# A nanobody against a Calditrichota response regulator

The binder covers a patch of helices, loops and strand on a response regulator from Calditrichota, where exposed hydrophobic side chains sit among lysines. The target sequence may represent one domain of the protein.

Target: MSKVNMAKILIIDDVEVARNTMKRMLERKGHTILEAENGKKGIKIVEQEDLNLVITDIIMPDMEGIETIRKLVKMKPGLPIIAVTASTDSPYLQMALKFGAVCGLFKPFKQAELLNVVEKALNHK

Starting nanobody: QVQLVESGGGLVQAGGSLRLSCAASGFTLEIVSMHWYRQAPGKEREWVAAIYLVDGSTHYADSVKGRFTISRDNAKNTVYLQMNSLKPEDTAVYYCNVRVLEGEEFIKSYWGQGTQVTVSA

Folding the sequences together gives this model.
């Protein structure tokens, strides 16, 4: 008998295709997915929902992604955050980690890479 | 060799205070944050407080806000937890947790062995 590990995961990304791709990959594993197209909407969802994980793109105009991480850590210090970025933006990923993200993920990624990072983040508590 | 040495635990009456210390040594990778956790008998380990080195920001679990203060000494790589207005519910083994950057995409955790705090009624 298979055991389904269900986590409630928020995806913050301003690119609809990227959000939908991650959503499909994670829903196939039994996770419940909430979406936000920007940091402000994401923060509002975190205020209203009991989440297990946030996945946020960090390359957005005006450093919005890093500021979102800072706010999330202040609001929910125990909530794990995965920072997602293109591989050419590795200095931003290190900044996200310094401000409280627990794992990073470089675009483009395969489903196995996403699932591995999610598992690591959920066990980081 | 990485070492985390906690100290300052002990027995104290309710309403009393203790100051925990955690001295970190042997780290070659960049420390990004320092945390305190605790584990009461028969319970899961729970997060208590954190300090982030990038901006000095501090964060607390709701159960300890206003009573506990986390701080650090940059020169000694030491993190402290000042625990005031202690309650019997604060009785636990307190663990130091240090997080470092490992490569470009990972945070690695190191744990101390813990120090016992016992708060009597």
């Amino acid at each position: 008998m298979s055991k389904v590990n269900m986590a409630k995961i928020l995806i913050i990304d301003d690119v609809e295709v990227a959000r939908n791709t991650m959503k499909r990959m994670l829903e196939r594993k039994g996770h419940t997915i909430l979406e936000a197209e920007n940091g402000k909407k994401g923060i509002k969802i975190v205020e209203q929902e009991d989440l297990n994980l946030v996945i946020t793109d960090i390359i957005m105009p005006d450093m919005e992604g890093i500021e979102t991480i800072r706010k999330l850590v202040k609001m929910k210090p125990g909530l794990p955050i995965i920072a997602v970025t293109a591989s050419t933006d590795s200095p931003y990923l290190q900044m996200a980690l310094k401000f409280g993200a627990v794992c990073g993920l470089f675009k483009p990624f395969k489903q196995a890479e996403l699932l591995n990072v999610v598992e690591k983040a959920l066990n980081h508590k | 060799q990485v070492q985390l040495v906690e100290s300052g635990g002990g027995l104290v009456q309710a309403g009393g205070s203790l100051r925990l210390s955690c001295a970190a040594s042997g780290f070659t990778l960049e420390i990004v944050s320092m945390h305190w956790y605790r584990q009461a008998p028969g319970k899961e380990r729970e997060w208590v407080a954190a300090i982030y080195l990038v901006d000095g920001s501090t964060h607390y679990a709701d159960s300890v806000k206003g009573r506990f203060t986390i701080s650090r000494d940059n020169a000694k790589n030491t993190v402290y937890l000042q625990m005031n207005s202690l309650k019997p519910e604060d009785t636990a083994v307190y663990y130091c947790n240090v997080r470092v950057l490992e490569g470009e995409e990972f945070i690695k955790s190191y744990w101390g062995q813990g120090t016992q705090v016992t708060v009597s009624a």

Numbering is sequential along each chain, with no antibody scheme. The nanobody's CDR2 lies against target V73, F99 and G100, while CDR1 meets target K98. CDR3 runs along the strand carrying target G104 and reaches target H124.

All structures and effects on binding here are computed predictions, and none is measured. Each step mutates the binder and compares it with the baseline, the best design so far.

## Step 1: H59K and E104I

With H59K and E104I, computed binding drops sharply. Binder H59 rests against target V73, K74 and P77, whereas binder E104 only grazes the surface near target Q94. The variant has no reliable pose. A lysine beside target K74 may be repelled, but either mutation could be responsible.

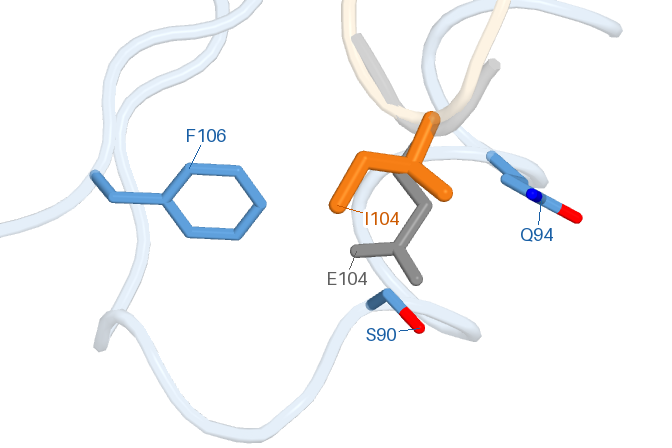
E104I near target S90, Q94 and F106, with the old side chain gray, the new one orange and target residues blue. Each close-up shows one of several predicted models, with close polar atoms joined by dashes; some don't hold up in repeat predictions, and the text doesn't count them.

## Step 2: S109F

S109F strengthens the modelled interaction. The small CDR3 serine hardly reaches target H124, while phenylalanine lies against both H124 and V102. Covering that surface with a hydrophobic ring plausibly explains the gain. This becomes the baseline.

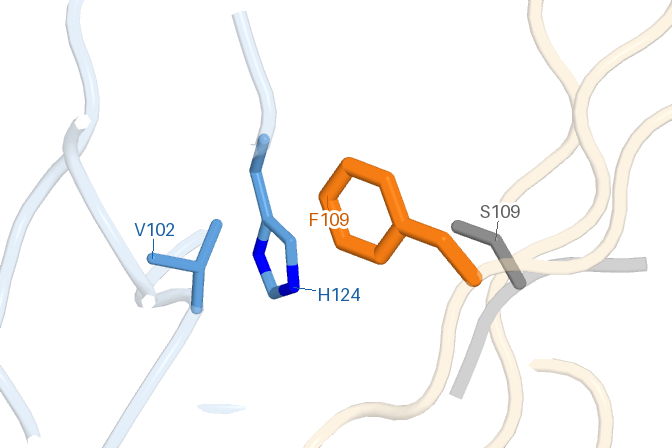
S109F beside target V102 and H124.

## Step 3: I107M and F109V

Combining I107M with F109V ranks far worse. Binder I107 contacts target L97 and V102 and forms a backbone hydrogen bond with V102; methionine keeps only the V102 packing. Binder V109 loses V102 and scarcely meets target H124. Both sites loosen, although binder E104 gains contact with target F106.

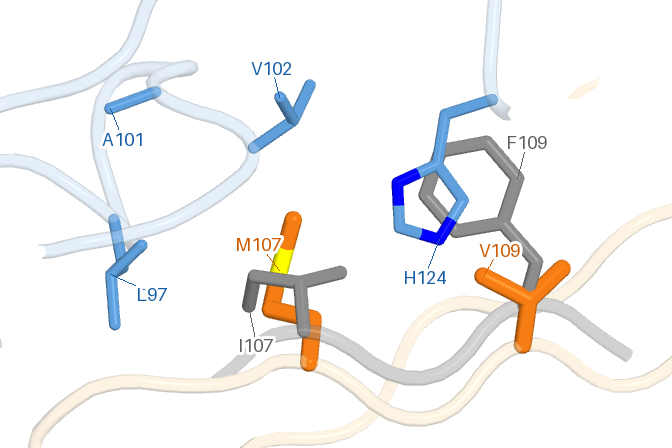
I107M and F109V with target L97, A101, V102 and H124.

## Step 4: D55E and I107W

D55E with I107W makes the design much less likely to bind, by the model. Binder D55 sits against target F99, and I107 against target L97 and V102. Tryptophan may be too bulky there, but the model cannot place the variant confidently, so this remains a guess.

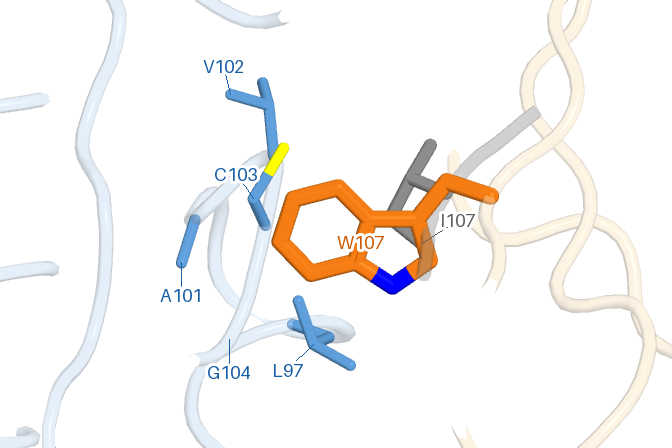
I107W laid onto the baseline's pose, with target L97 and A101 through G104.

## Step 5: Y52T and E104Y

The modelled interaction gets much weaker with Y52T and E104Y. Binder Y52 spans target V73, F99 and G100, while the shorter threonine merely brushes K98. Binder Y104 settles against target Q94 and F106, which may be poor compensation for the missing CDR2 ring.

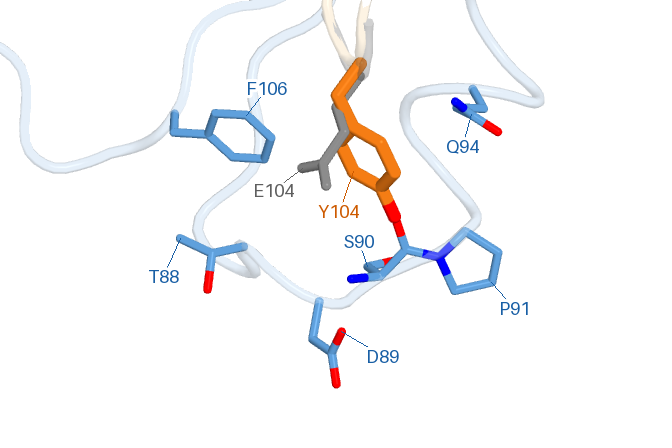
E104Y near target S90, Q94 and F106.

## Step 6: L29Q and E105T

L29Q plus E105T raises computed binding, and both are carried forward. Binder position 29, in CDR1, has no consistent target contact either way. Binder T105 keeps the backbone hydrogen bond to target G104 and the packing on G104 and F106, and adds L93. Threonine suits extended backbones and brings no charge to this hydrophobic spot, so it is the likelier contributor. Binder L101 also gains target K98, and binder F106 gains target H124.

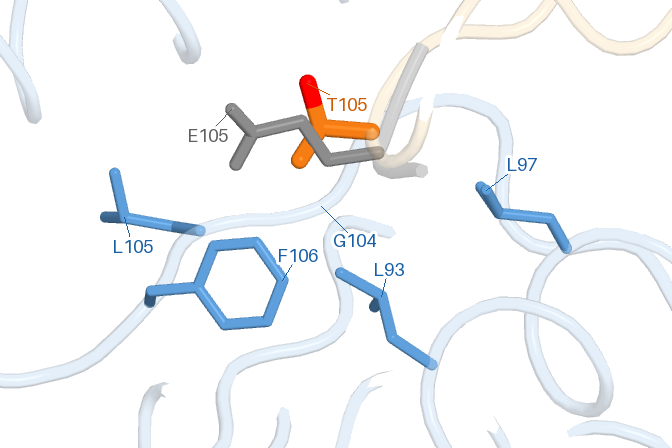
E105T with target L93, L97, G104 and F106.

## Step 7: E104H and I107M

Together, E104H and I107M rank far below the baseline. Binder H104 gives up glutamate's contact with target F106. Binder M107 still touches target L97 and V102, but its backbone no longer hydrogen bonds to V102 or H124. Binder F106 and F109 shed contacts too, and binder D55 loses a salt bridge to target R70. Methionine has now lost the V102 bond twice, suggesting that it holds this backbone less well.

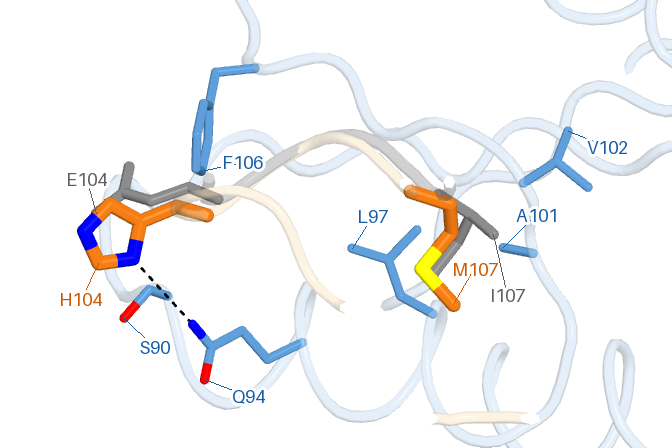
E104H and I107M near target Q94, L97, V102 and F106.

## Step 8: T105L

T105L leaves computed binding essentially unchanged, so threonine stays. Leucine preserves the backbone bond to target G104 and the packing on target G104 and F106. It loses target L93, and binder F106 loses target H124, so neither contact appears essential.

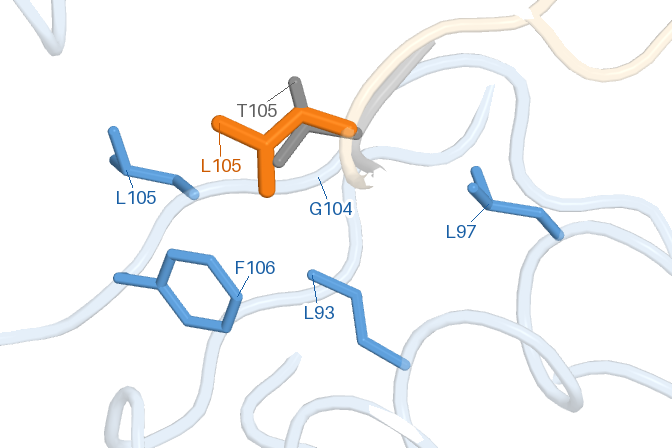
T105L beside target L93, G104 and F106.

## Step 9: E30I and Y52S

Computed binding falls steeply with E30I and Y52S. Isoleucine cannot form binder E30's salt bridge to target K98, and serine keeps none of the tyrosine's contacts. Binder H59 also lets go of target V73, and binder L101 of target K98. The cost of the lost charge cannot be separated from that of the lost ring.

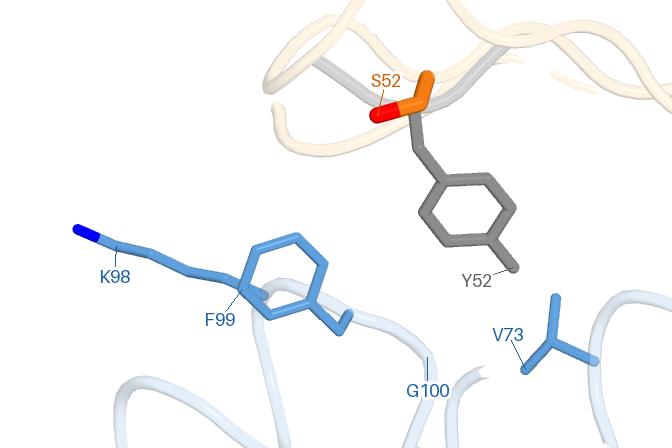
Y52S with target V73, K98, F99 and G100.

## Step 10: Y52K and F106Y

The design carrying Y52K and F106Y ranks far worse. Binder K52 reaches target F99 but misses V73 and G100, perhaps because a flexible chain covers less than a flat ring. Binder Y106 keeps target C103 and K120 but loses H124. Binder D55 and L101 also lose target F99 and K98, respectively.

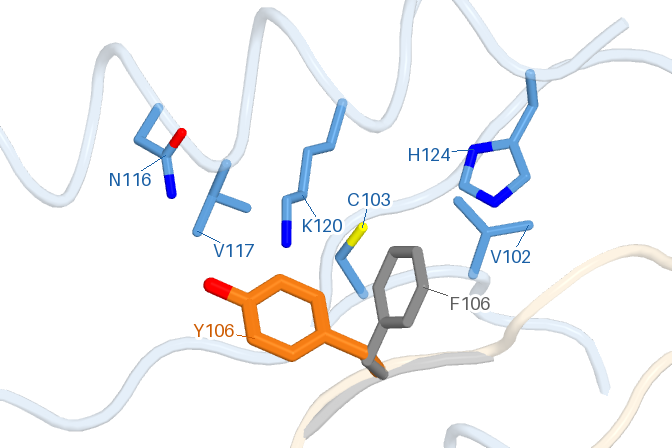
F106Y near target C103, K120 and H124.

## Step 11: D55G and F106Q

D55G and F106Q weaken the modelled interaction. Glycine removes binder D55's salt bridge to target R70 and its contact with F99. Binder F106 lies against target C103, K120 and H124, whereas polar glutamine only skims the surface. Neighbouring I107 loses both backbone hydrogen bonds, hinting that the ring helps seat CDR3.

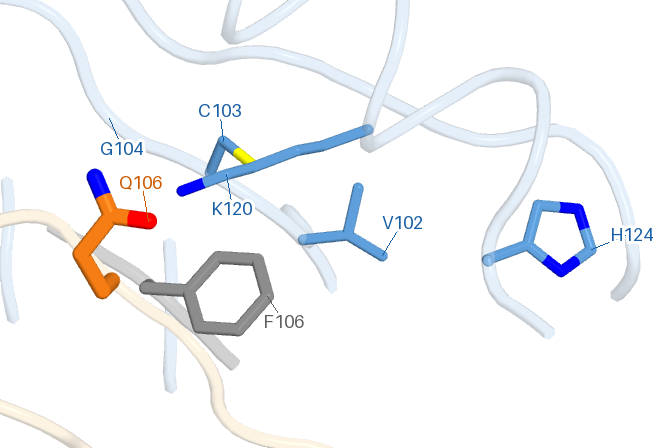
F106Q near target C103, K120 and H124.

## Step 12: L101M and F109V

L101M with F109V ranks about level, and neither is kept. Binder M101 covers target L97 and K98 just as leucine does. Binder V109 retains target H124 and trades V102 for K125. Valine's apparent tolerance here points toward I107M as the main problem in step 3.

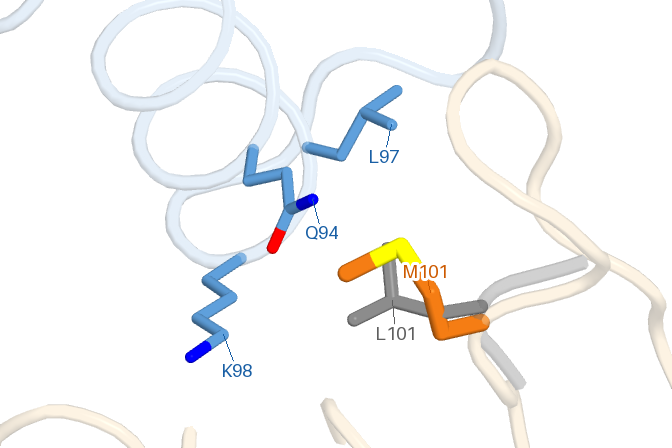
L101M beside target Q94, L97 and K98.

## Step 13: G103N

G103N makes no real difference to computed binding, and the baseline stands. The binder's glycine grazes target Q94, and asparagine grazes L97 instead. Binder L101 shifts from target K98 to Q94, and binder T105 loses target L93. This peripheral position seems to offer the new side chain little to hold.

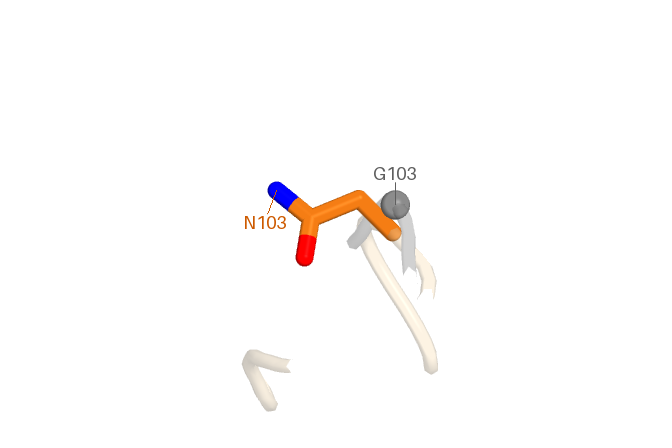
G103N, with no target residue close enough to draw.

## Step 14: T105V and I107H

After T105V and I107H, the model finds binding much less likely. Binder V105 reproduces threonine's contacts. Binder H107 keeps its packing and the V102 backbone bond, and adds hydrogen bonds to the backbone of target L97 and A101, but loses the one to H124. Binder D55, F106 and F109 each lose a contact. A polar ring may fit this hydrophobic site poorly despite the extra bonds.

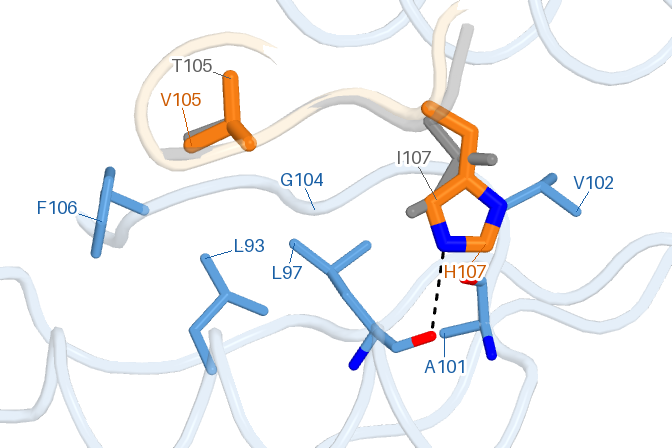
T105V and I107H with target L93, L97, A101, V102 and G104.

## Step 15: I107V and F109L

Computed binding goes up with I107V and F109L, giving a new baseline. Valine, branched near the backbone like isoleucine, keeps the packing on target L97 and V102 and both backbone bonds. Binder L109 touches only target H124, and the backbone of binder G103 gains a hydrogen bond to target Q94. Smaller side chains may let CDR3 settle better, though neither mutation is tested alone.

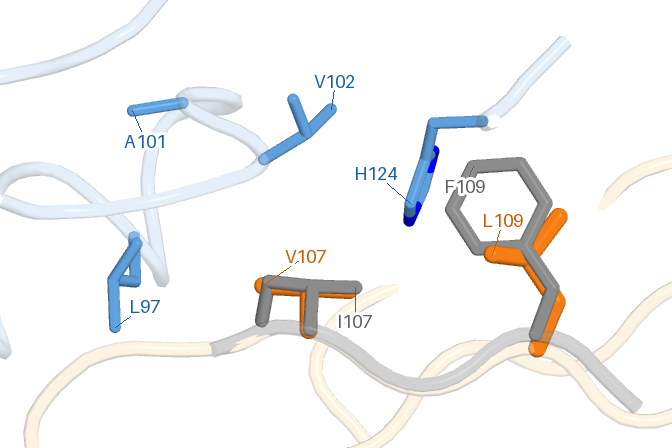
I107V and F109L with target L97, A101, V102 and H124.

## Step 16: F106W and L109D

F106W paired with L109D ranks worse. Binder W106 keeps target C103 and K120 but exchanges H124 for V117. Binder D109 hydrogen bonds to target H124 instead of packing against it, and binder V107 loses its own bond to that histidine. Nonpolar contact around H124 may be worth more than the new polar one.

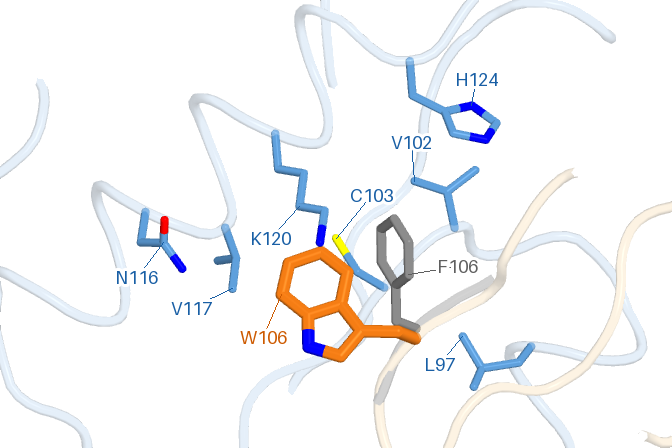
F106W near target C103, V117, K120 and H124.

## Step 17: Y52L and F106S

Y52L and F106S greatly weaken the modelled interaction. Binder L52 holds only target F99, suggesting that hydrophobicity alone cannot replace the ring. Binder S106 abandons target C103, K120 and H124. Binder D55 also loses target F99, and binder V107 its bond to target H124.

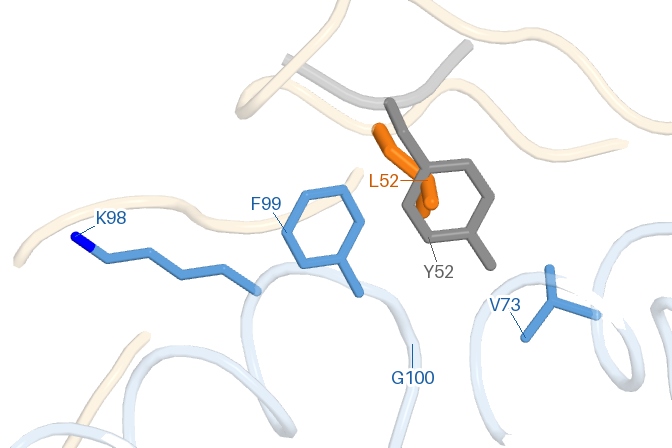
Y52L with target V73, K98, F99 and G100.

## The resulting design

The best design comes from step 15 and carries L29Q, E105T, I107V and S109L. It ranks far above the start, with a confidently predicted interface.

Final nanobody: QVQLVESGGGLVQAGGSLRLSCAASGFTQEIVSMHWYRQAPGKEREWVAAIYLVDGSTHYADSVKGRFTISRDNAKNTVYLQMNSLKPEDTAVYYCNVRVLEGETFVKLYWGQGTQVTVSA

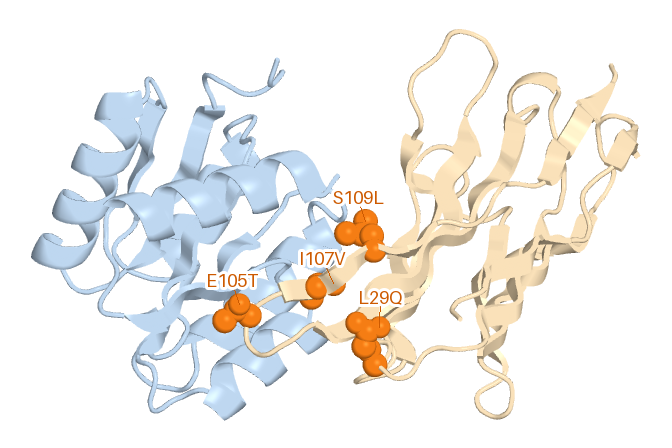
The whole complex, with the target pale blue, the binder pale orange and side chains that differ from the start as orange spheres.

## What this target wants

The predictions favor keeping binder Y52 across target V73, F99 and G100, and binder F106 against target C103, K120 and H124. Every replacement of either ranks worse, though always alongside another mutation.

They also favor a CDR3 backbone hydrogen bonded to target G104 and V102. Binder position 107 does best with compact, branched valine or isoleucine, while designs with methionine, tryptophan or histidine there fare badly. Position 105 accepts threonine or leucine, and 109 suits a hydrophobic side chain against target H124. Binder positions 101 and 103 tolerate the changes tried.

On weaker evidence, the model favors retaining binder E30 opposite target K98, along with binder D55, H59 and E104. Above all, its predictions argue against trading existing packing and backbone bonds for extra bulk or new polar side-chain contacts.